# Substitutions in a minibinder against a YHS domain-containing protein

The target is a YHS domain-containing protein from Desulfobacterales.

Target sequence: MLNPSLKMKKRCLTGVLMLAWLTIATAPGIALDNINKSNHGVAIKGYDPVAYHTEGRPVKGKKEYSSKWNDAEWYFANEENRNMFAGNPERYAPQYGGYCARSLSTTGRPAGVDPETFRIIDGKLYLNWDAEAADRFEARAAENIKIADLNWEKLTRKR

Starting binder sequence: NPDGPPTEEEKRDIQILKDDIEYFKNFKFEDVKTPEEFEQKKKIAEQKYDVAVILYNGSENRKVKAKFAEFMNEFLKFLIKLHNRLEDIEAAQ

Folding the sequences together gives this model.
């Protein structure tokens, strides 16, 4: 069924919304999850957030070792890592909910990540879209972290 | 019905999103040579995003929602690459 009136309203609103949107960081009606998770609720594509810190490498977790935190399901390589995370999730969880750190520091928008592209900076885990994003984020880490922290606060602040 | 076939309006909306996806995928970042050109391309991309959000909010159809997800992925990739290009321009100065 064609609806010319609705089509005209979309086009008119497009012009007005574009102006209003340029002054507003996020559009109404698009929800942001606090944690970068799959449609099935699994955080950071099932990678173990503790292993980055303890083993210094990306490790896929297993469904049988899981814990819920911050409205997401987190997988771990073993029971010990699950217990470490459950005891102090902020200690091990990636910054910015596991969204791309480079994107937060440049576009101000939450973007997807490759869990293989991680950096530990001052004991904190940062994930990025790809290796180039991770390198560019780390190259000016202090500046990029300051910007990304501010943008993440704006995205997650309740009003 | 979210699982039904898209309406004729929704088909046109999907085509708009497809055209924008192709714009992002085919973009030649080396053609951006100045910070002013960076800002121009950023503005164009953000205008396409504003339209895409309207289309997303105006439909319950899963095919529209899925195409919007593809759009968002390409839009964000485009913006990150555009910022990479700006950094390279500034480093060359």
């Amino acid at each position: 069924m064609l609806n010319p009136s609705l089509k005209m309203k979309k086009r008119c609103l497009t012009g007005v919304l574009m102006l209003a949107w340029l002054t507003i960081a996020t559009a109404p009606g698009i929800a942001l999850d606090n944690i970068n998770k799959s449609n099935h609720g699994v955080a950071i594509k099932g990678y173990d957030p503790v292993a980055y810190h303890t083993e210094g490498r990306p490790v896929k977790g297993k469904k049988e070792y899981s814990s819920k935190w911050n409205d997401a399901e987190w997988y771990f390589a073993n029971e010990e890592n699950r217990n470490m995370f459950a005891g102090n999730p902020e200690r091990y969880a990636p910054q910015y909910g596991g969204y791309c750190a480079r994107s937060l520091s440049t576009t101000g928008r939450p973007a997807g990540v490759d869990p293989e592209t991680f950096r530990i900076i001052d004991g904190k885990l940062y994930l990025n879209w790809d290796a180039e994003a991770a390198d560019r984020f780390e190259a000016r880490a202090a500046e990029n972290i300051k910007i990304a922290d501010l943008n993440w606060e704006k995205l997650t602040r309740k009003r | 019905n979210p699982d039904g076939p898209p309406t004729e309006e929704e088909k046109r909306d999907i085509q708009i999103l497809k055209d924008d996806i192709e714009y992002f995928k085919n973009f030649k970042f080396e053609d951006v040579k100045t910070p002013e050109e960076f800002e121009q391309k950023k503005k164009i991309a953000e205008q396409k995003y504003d339209v895409a959000v309207i289309l997303y909010n105006g439909s319950e159809n899963r095919k529209v929602k899925a195409k919007f997800a593809e759009f968002m992925n390409e839009f964000l990739k485009f913006l990150i690459k555009l910022h990479n290009r700006l950094e390279d321009i500034e480093a060359a100065q």

Every structure and binding outcome described here is a computational prediction, not a measurement.

1. The first candidate changes leucine 76 to aspartate in the binder's third helix, where the leucine rests against target Arg109 and Ala111. The substitution is predicted to improve binding, and this becomes the running best. The binder shifts, and Asp76 lies against target Ala111 and Trp129. A carboxylate may suit the neighbourhood of Arg109 better than a hydrocarbon does, although this model shows no salt bridge between them.

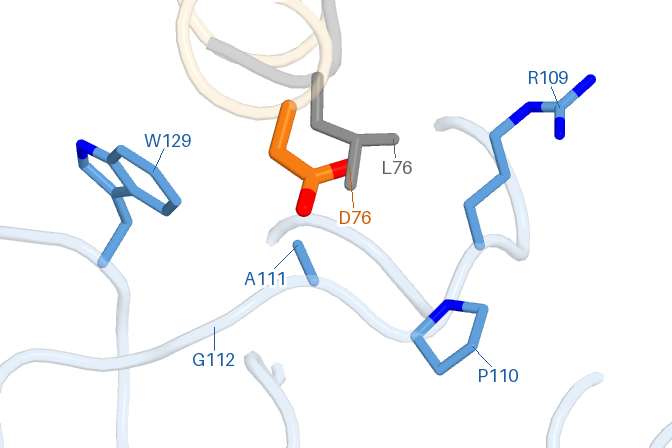
Leucine 76 to aspartate, with the old side chain in gray, the new one in orange, and target residues including Arg109, Ala111 and Trp129 in blue. These views use one predicted model apiece and draw its polar contacts as dashes; some don't hold up in repeat predictions, and the text doesn't count them.

2. Next come aspartate 76 to asparagine and leucine 79 to methionine; the aspartate touches target Ala111 and Trp129, and the leucine touches Thr107. By the score the pair is inferior, and it is dropped. In a shifted pose, Asn76 keeps only Ala111, and Met79 just grazes Thr107. Either the lost charge or the looser packing could be responsible.

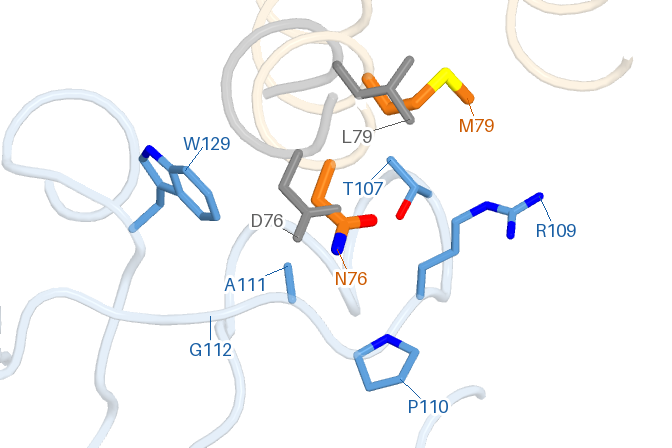
Aspartate 76 to asparagine and leucine 79 to methionine, with target Thr107, Arg109, Ala111 and Trp129.

3. Near the end of helix 3, aspartate 88 to tryptophan replaces a salt-bridge partner of target Arg136. This is predicted to impair binding, so Asp88 stays. The indole hardly reaches the arginine. Elsewhere the binder gains packing against target Leu6, Ala27 and Glu132, while its Asp76 loses Trp129 and its His83 loses Thr107. The added packing apparently cannot make up for those losses and the missing charge pair.

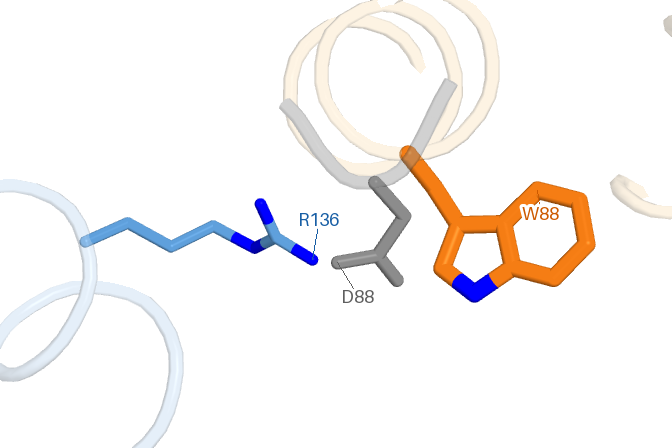
Aspartate 88 to tryptophan, with target Arg136.

4. In helix 2, leucine 55 to phenylalanine enlarges a side chain that leans on target Lys9. Predicted binding is essentially unchanged, and the leucine is retained. Phe55 finds no consistent partner, which suggests that this position's contact with Lys9 contributes little.

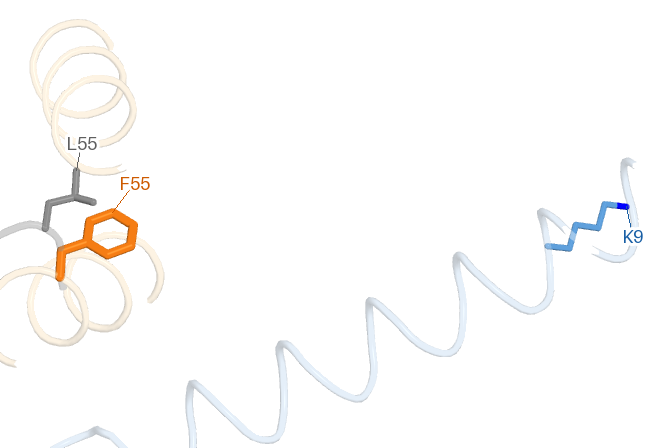
Leucine 55 to phenylalanine, with target Lys9.

5. Valine 53 to glutamine, also in helix 2, alters a residue that only brushes target Pro28. The candidate is about level by the score and is not kept. The pose moves, and Gln53 makes no lasting contact; there was probably little here to lose.

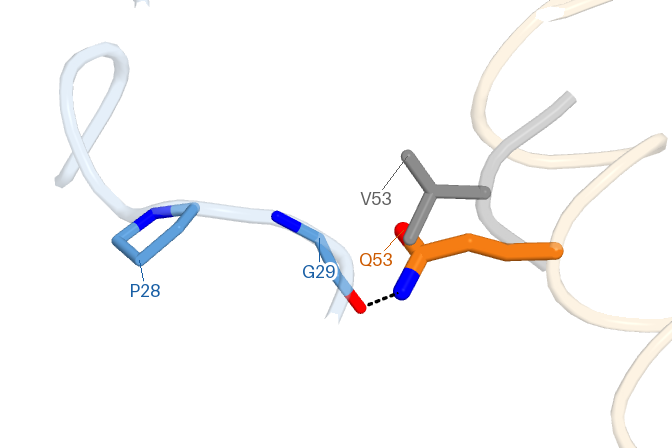
Valine 53 to glutamine, with target Pro28 and Gly29.

6. This candidate combines aspartate 50 to glutamate with histidine 83 to tyrosine. Asp50, in helix 2, has no stable target contact, while His83, in helix 3, lies on target Thr106 and Thr107. The result is superior by the score, and both substitutions join Asp76 in the running best. Glu50 also lacks a stable partner, and Tyr83 covers the same threonines. The larger ring may fit their surface better, making tyrosine the likelier contributor, but neither substitution is tested alone.

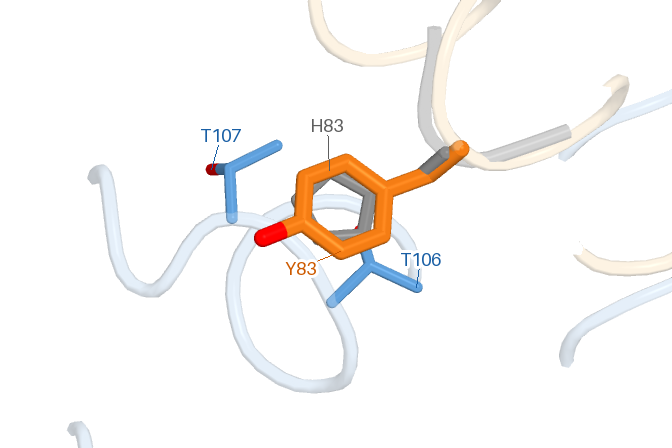
Histidine 83 to tyrosine, with target Thr106 and Thr107.

7. Asparagine 57 to glutamine lengthens a helix 2 residue that does not reliably reach the target. The score hardly moves, and the running best stands. Gln57 hydrogen-bonds to the backbone of target Pro28, and binder Glu50 and Ile54 pick up target Leu19 and Arg11, respectively. The new bond may simply replace one to water; why the extra packing brings no gain is unclear.

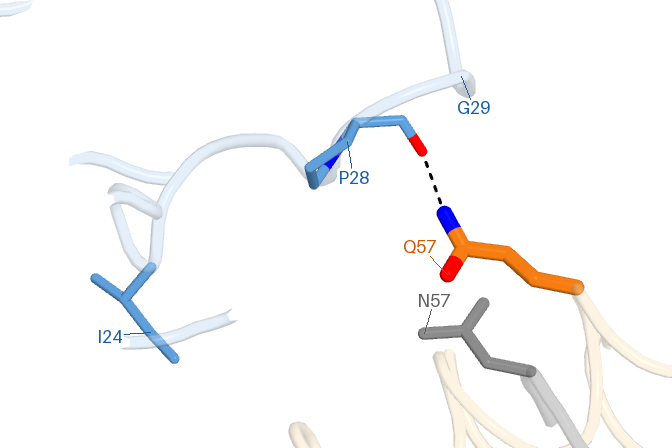
Asparagine 57 to glutamine, with target Ile24, Pro28 and Gly29.

8. Glutamate 46 to glutamine and tyrosine 49 to phenylalanine come together in helix 2. Glu46 has no regular partner, and Tyr49 skims target Ala27, Ile30 and Arg109. The pair is predicted to leave binding much as it was and is not carried forward. Both new side chains meet target Ile24, and Phe49 also settles on Ala27. Again, more contact from this helix seems to count for little.

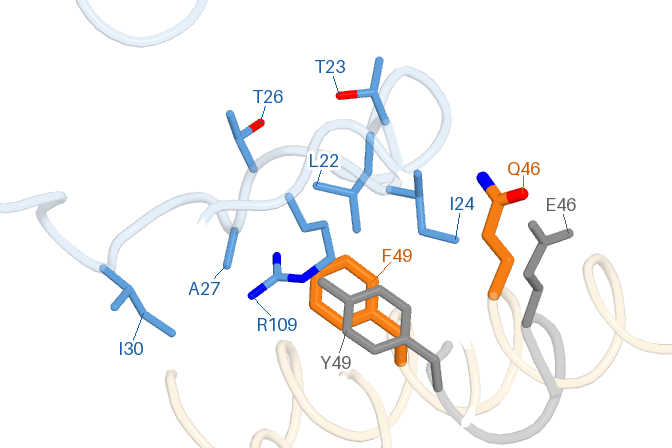
Glutamate 46 to glutamine and tyrosine 49 to phenylalanine, with target Ile24, Ala27, Ile30 and Arg109.

9. Back in helix 3, methionine 72 to lysine accompanies aspartate 76 to alanine. Met72 lightly touches target Arg109, while Asp76, in the model of the current running best, forms a salt bridge with that arginine and rests on Ala111. These substitutions are predicted to impair binding severely, and both are discarded. The binder moves, Lys72 has no settled contact, and Ala76 only grazes target Ala111 and Trp129. Removing the arginine's counter-charge while adding a positive charge nearby is a plausible cause, though the two effects cannot be separated.

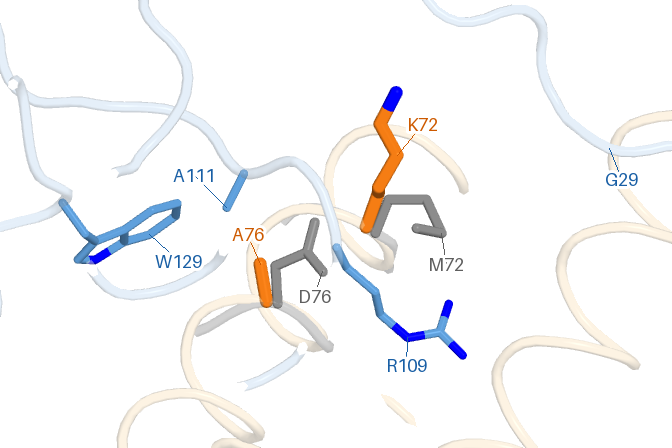
Methionine 72 to lysine and aspartate 76 to alanine, with target Gly29, Arg109, Ala111 and Trp129.

10. Phenylalanine 75 to glutamine exchanges a helix 3 ring lying against target Arg109 for an amide. It proves inferior by the score, so Phe75 remains. Gln75 hydrogen-bonds to Arg109, and in the altered pose binder Tyr49 meets that arginine and bonds to the backbone of target Ala27. The arginine seems to prefer an aromatic neighbour, perhaps through a cation–π interaction that a hydrogen bond does not replace.

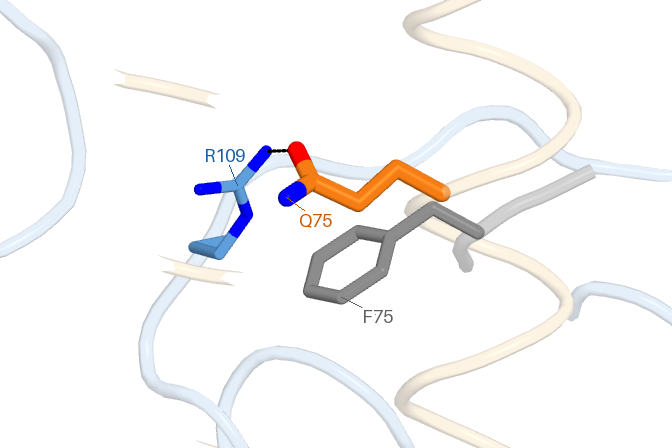
Phenylalanine 75 to glutamine, with target Arg109.

11. Here leucine 55 to tryptophan is paired with phenylalanine 75 to arginine. In the running best the leucine now sits against target Leu6, and the phenylalanine against Arg109. The candidate is far inferior by the score and is set aside. Trp55 holds no steady contact, Arg75 puts its charge close to target Arg109, and binder Asp76 loses its salt bridge. Repulsion is the likeliest explanation, although the tryptophan may share the cost.

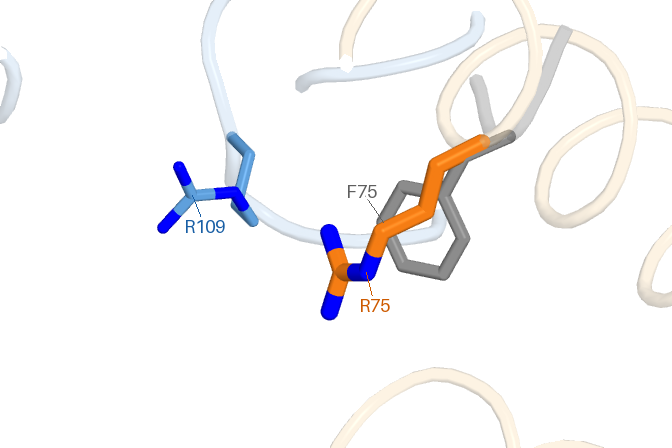
Phenylalanine 75 to arginine, with target Arg109.

12. Leucine 55 to isoleucine and aspartate 88 to leucine change the residues that pack against target Leu6 and pair with target Arg136, respectively. Together they are predicted to impair binding, and neither is kept. With the pose displaced, Ile55 has no consistent partner, while Leu88 touches Arg136 without balancing its charge. The isoleucine may matter, but this result and candidate 3 both fit a preference for an acid at position 88.

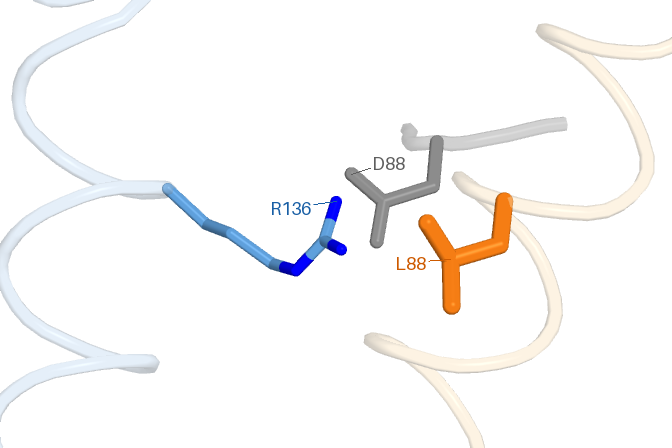
Aspartate 88 to leucine, with target Arg136.

13. Isoleucine 80 to valine shortens a helix 3 side chain that contacts target Ser103 and Trp129. By the score this is inferior, and the isoleucine stays. Val80 keeps the same partners in a shifted pose, so the contacts alone do not explain the result. The smaller residue may fill the space less completely.

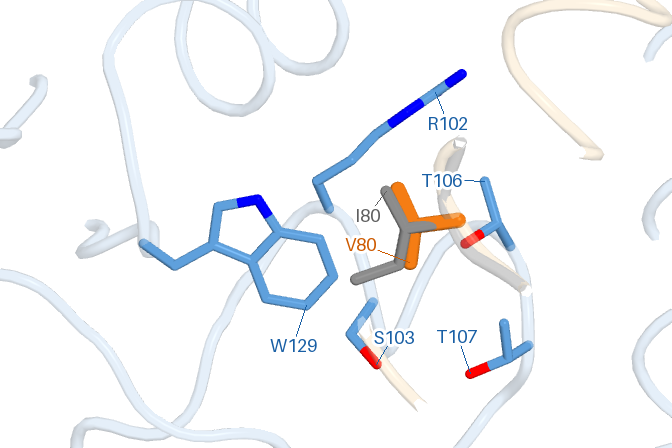
Isoleucine 80 to valine, with the old binder laid onto the new pose beside target Arg102, Ser103, Thr106, Thr107 and Trp129.

14. Lysine 77 to histidine changes another helix 3 neighbour of target Trp129. No clear difference in binding is predicted, and the lysine is retained. The binder repositions, His77 both packs against and hydrogen-bonds to Trp129, and binder Tyr49 bonds to the backbone of target Ala27. Covering the tryptophan, which either residue does, may be all this position needs.

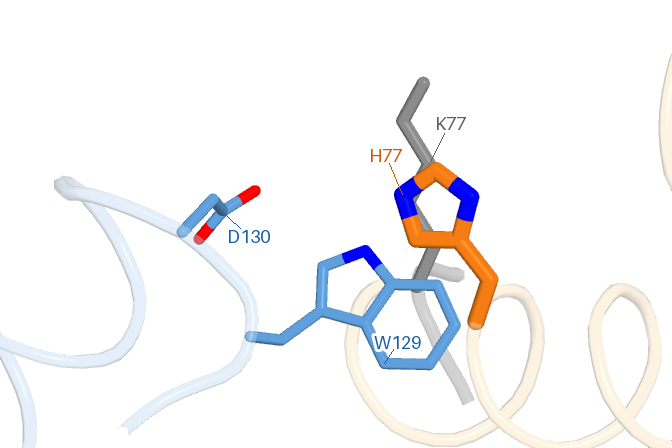
Lysine 77 to histidine, with target Trp129 and Asp130.

15. Tyrosine 56 to tryptophan comes with lysine 77 to tyrosine. Tyr56, in helix 2, has no persistent contact in the running best, and Lys77 lies on target Trp129. The candidate scores about the same and is not adopted. The pose changes, Trp56 brushes target Pro28 and Gly29, and Tyr77 keeps Trp129 while hydrogen-bonding to target Asp130. This again suggests that position 77 accepts several side chains that cover the indole.

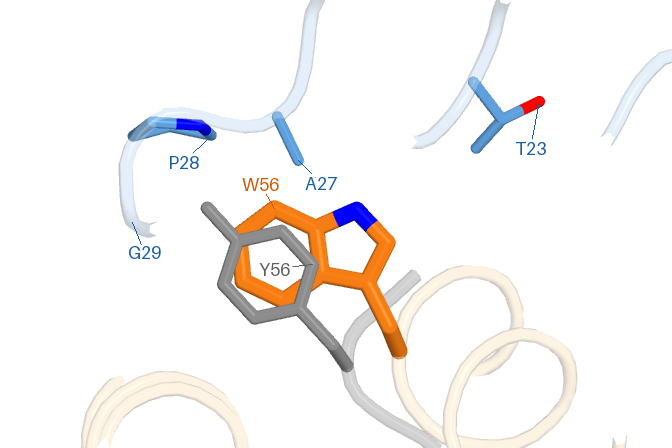
Tyrosine 56 to tryptophan, with target Thr23, Ala27, Pro28 and Gly29.

The overall best is candidate 6, which carries aspartate 50 to glutamate, leucine 76 to aspartate and histidine 83 to tyrosine. It is superior to the starting design by the score, and its interface is predicted with confidence.

Final binder sequence: NPDGPPTEEEKRDIQILKDDIEYFKNFKFEDVKTPEEFEQKKKIAEQKYEVAVILYNGSENRKVKAKFAEFMNEFDKFLIKLYNRLEDIEAAQ

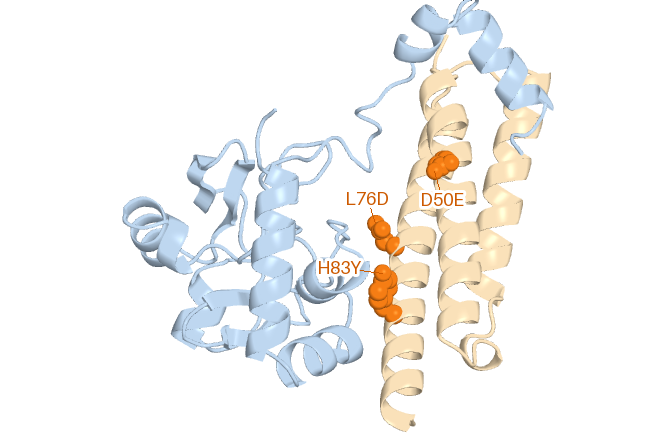
The final complex, with the target in pale blue, the binder in pale orange and the side chains that differ from the start as orange spheres.

The predictions favor an interface carried by the binder's third helix, with acids facing the target's arginines. At target Arg109 they favor aromatic Phe75 beside acidic Asp76, and at target Arg136 an acid at position 88. Binder Glu87 also forms salt bridges with target Arg102 and Arg136, and binder Asn84 hydrogen-bonds to Arg102, though neither position is varied.

Between these charged sites, the models favor close packing: isoleucine over valine at position 80 against target Ser103 and Trp129 and, on the evidence of paired substitutions only, Leu79 on target Thr107 and Tyr83 across Thr106 and Thr107. Binder Asn73 and position 77 also cover Trp129, with lysine, histidine or tyrosine apparently serving at 77. Helix 2 touches target Leu6 and Ala27, but substitutions confined to it bring no predicted gain. The changes to avoid, by these predictions, are removing the acids at 76 or 88, replacing the ring at 75 with a polar side chain, shortening Ile80, and placing positive charge beside target Arg109.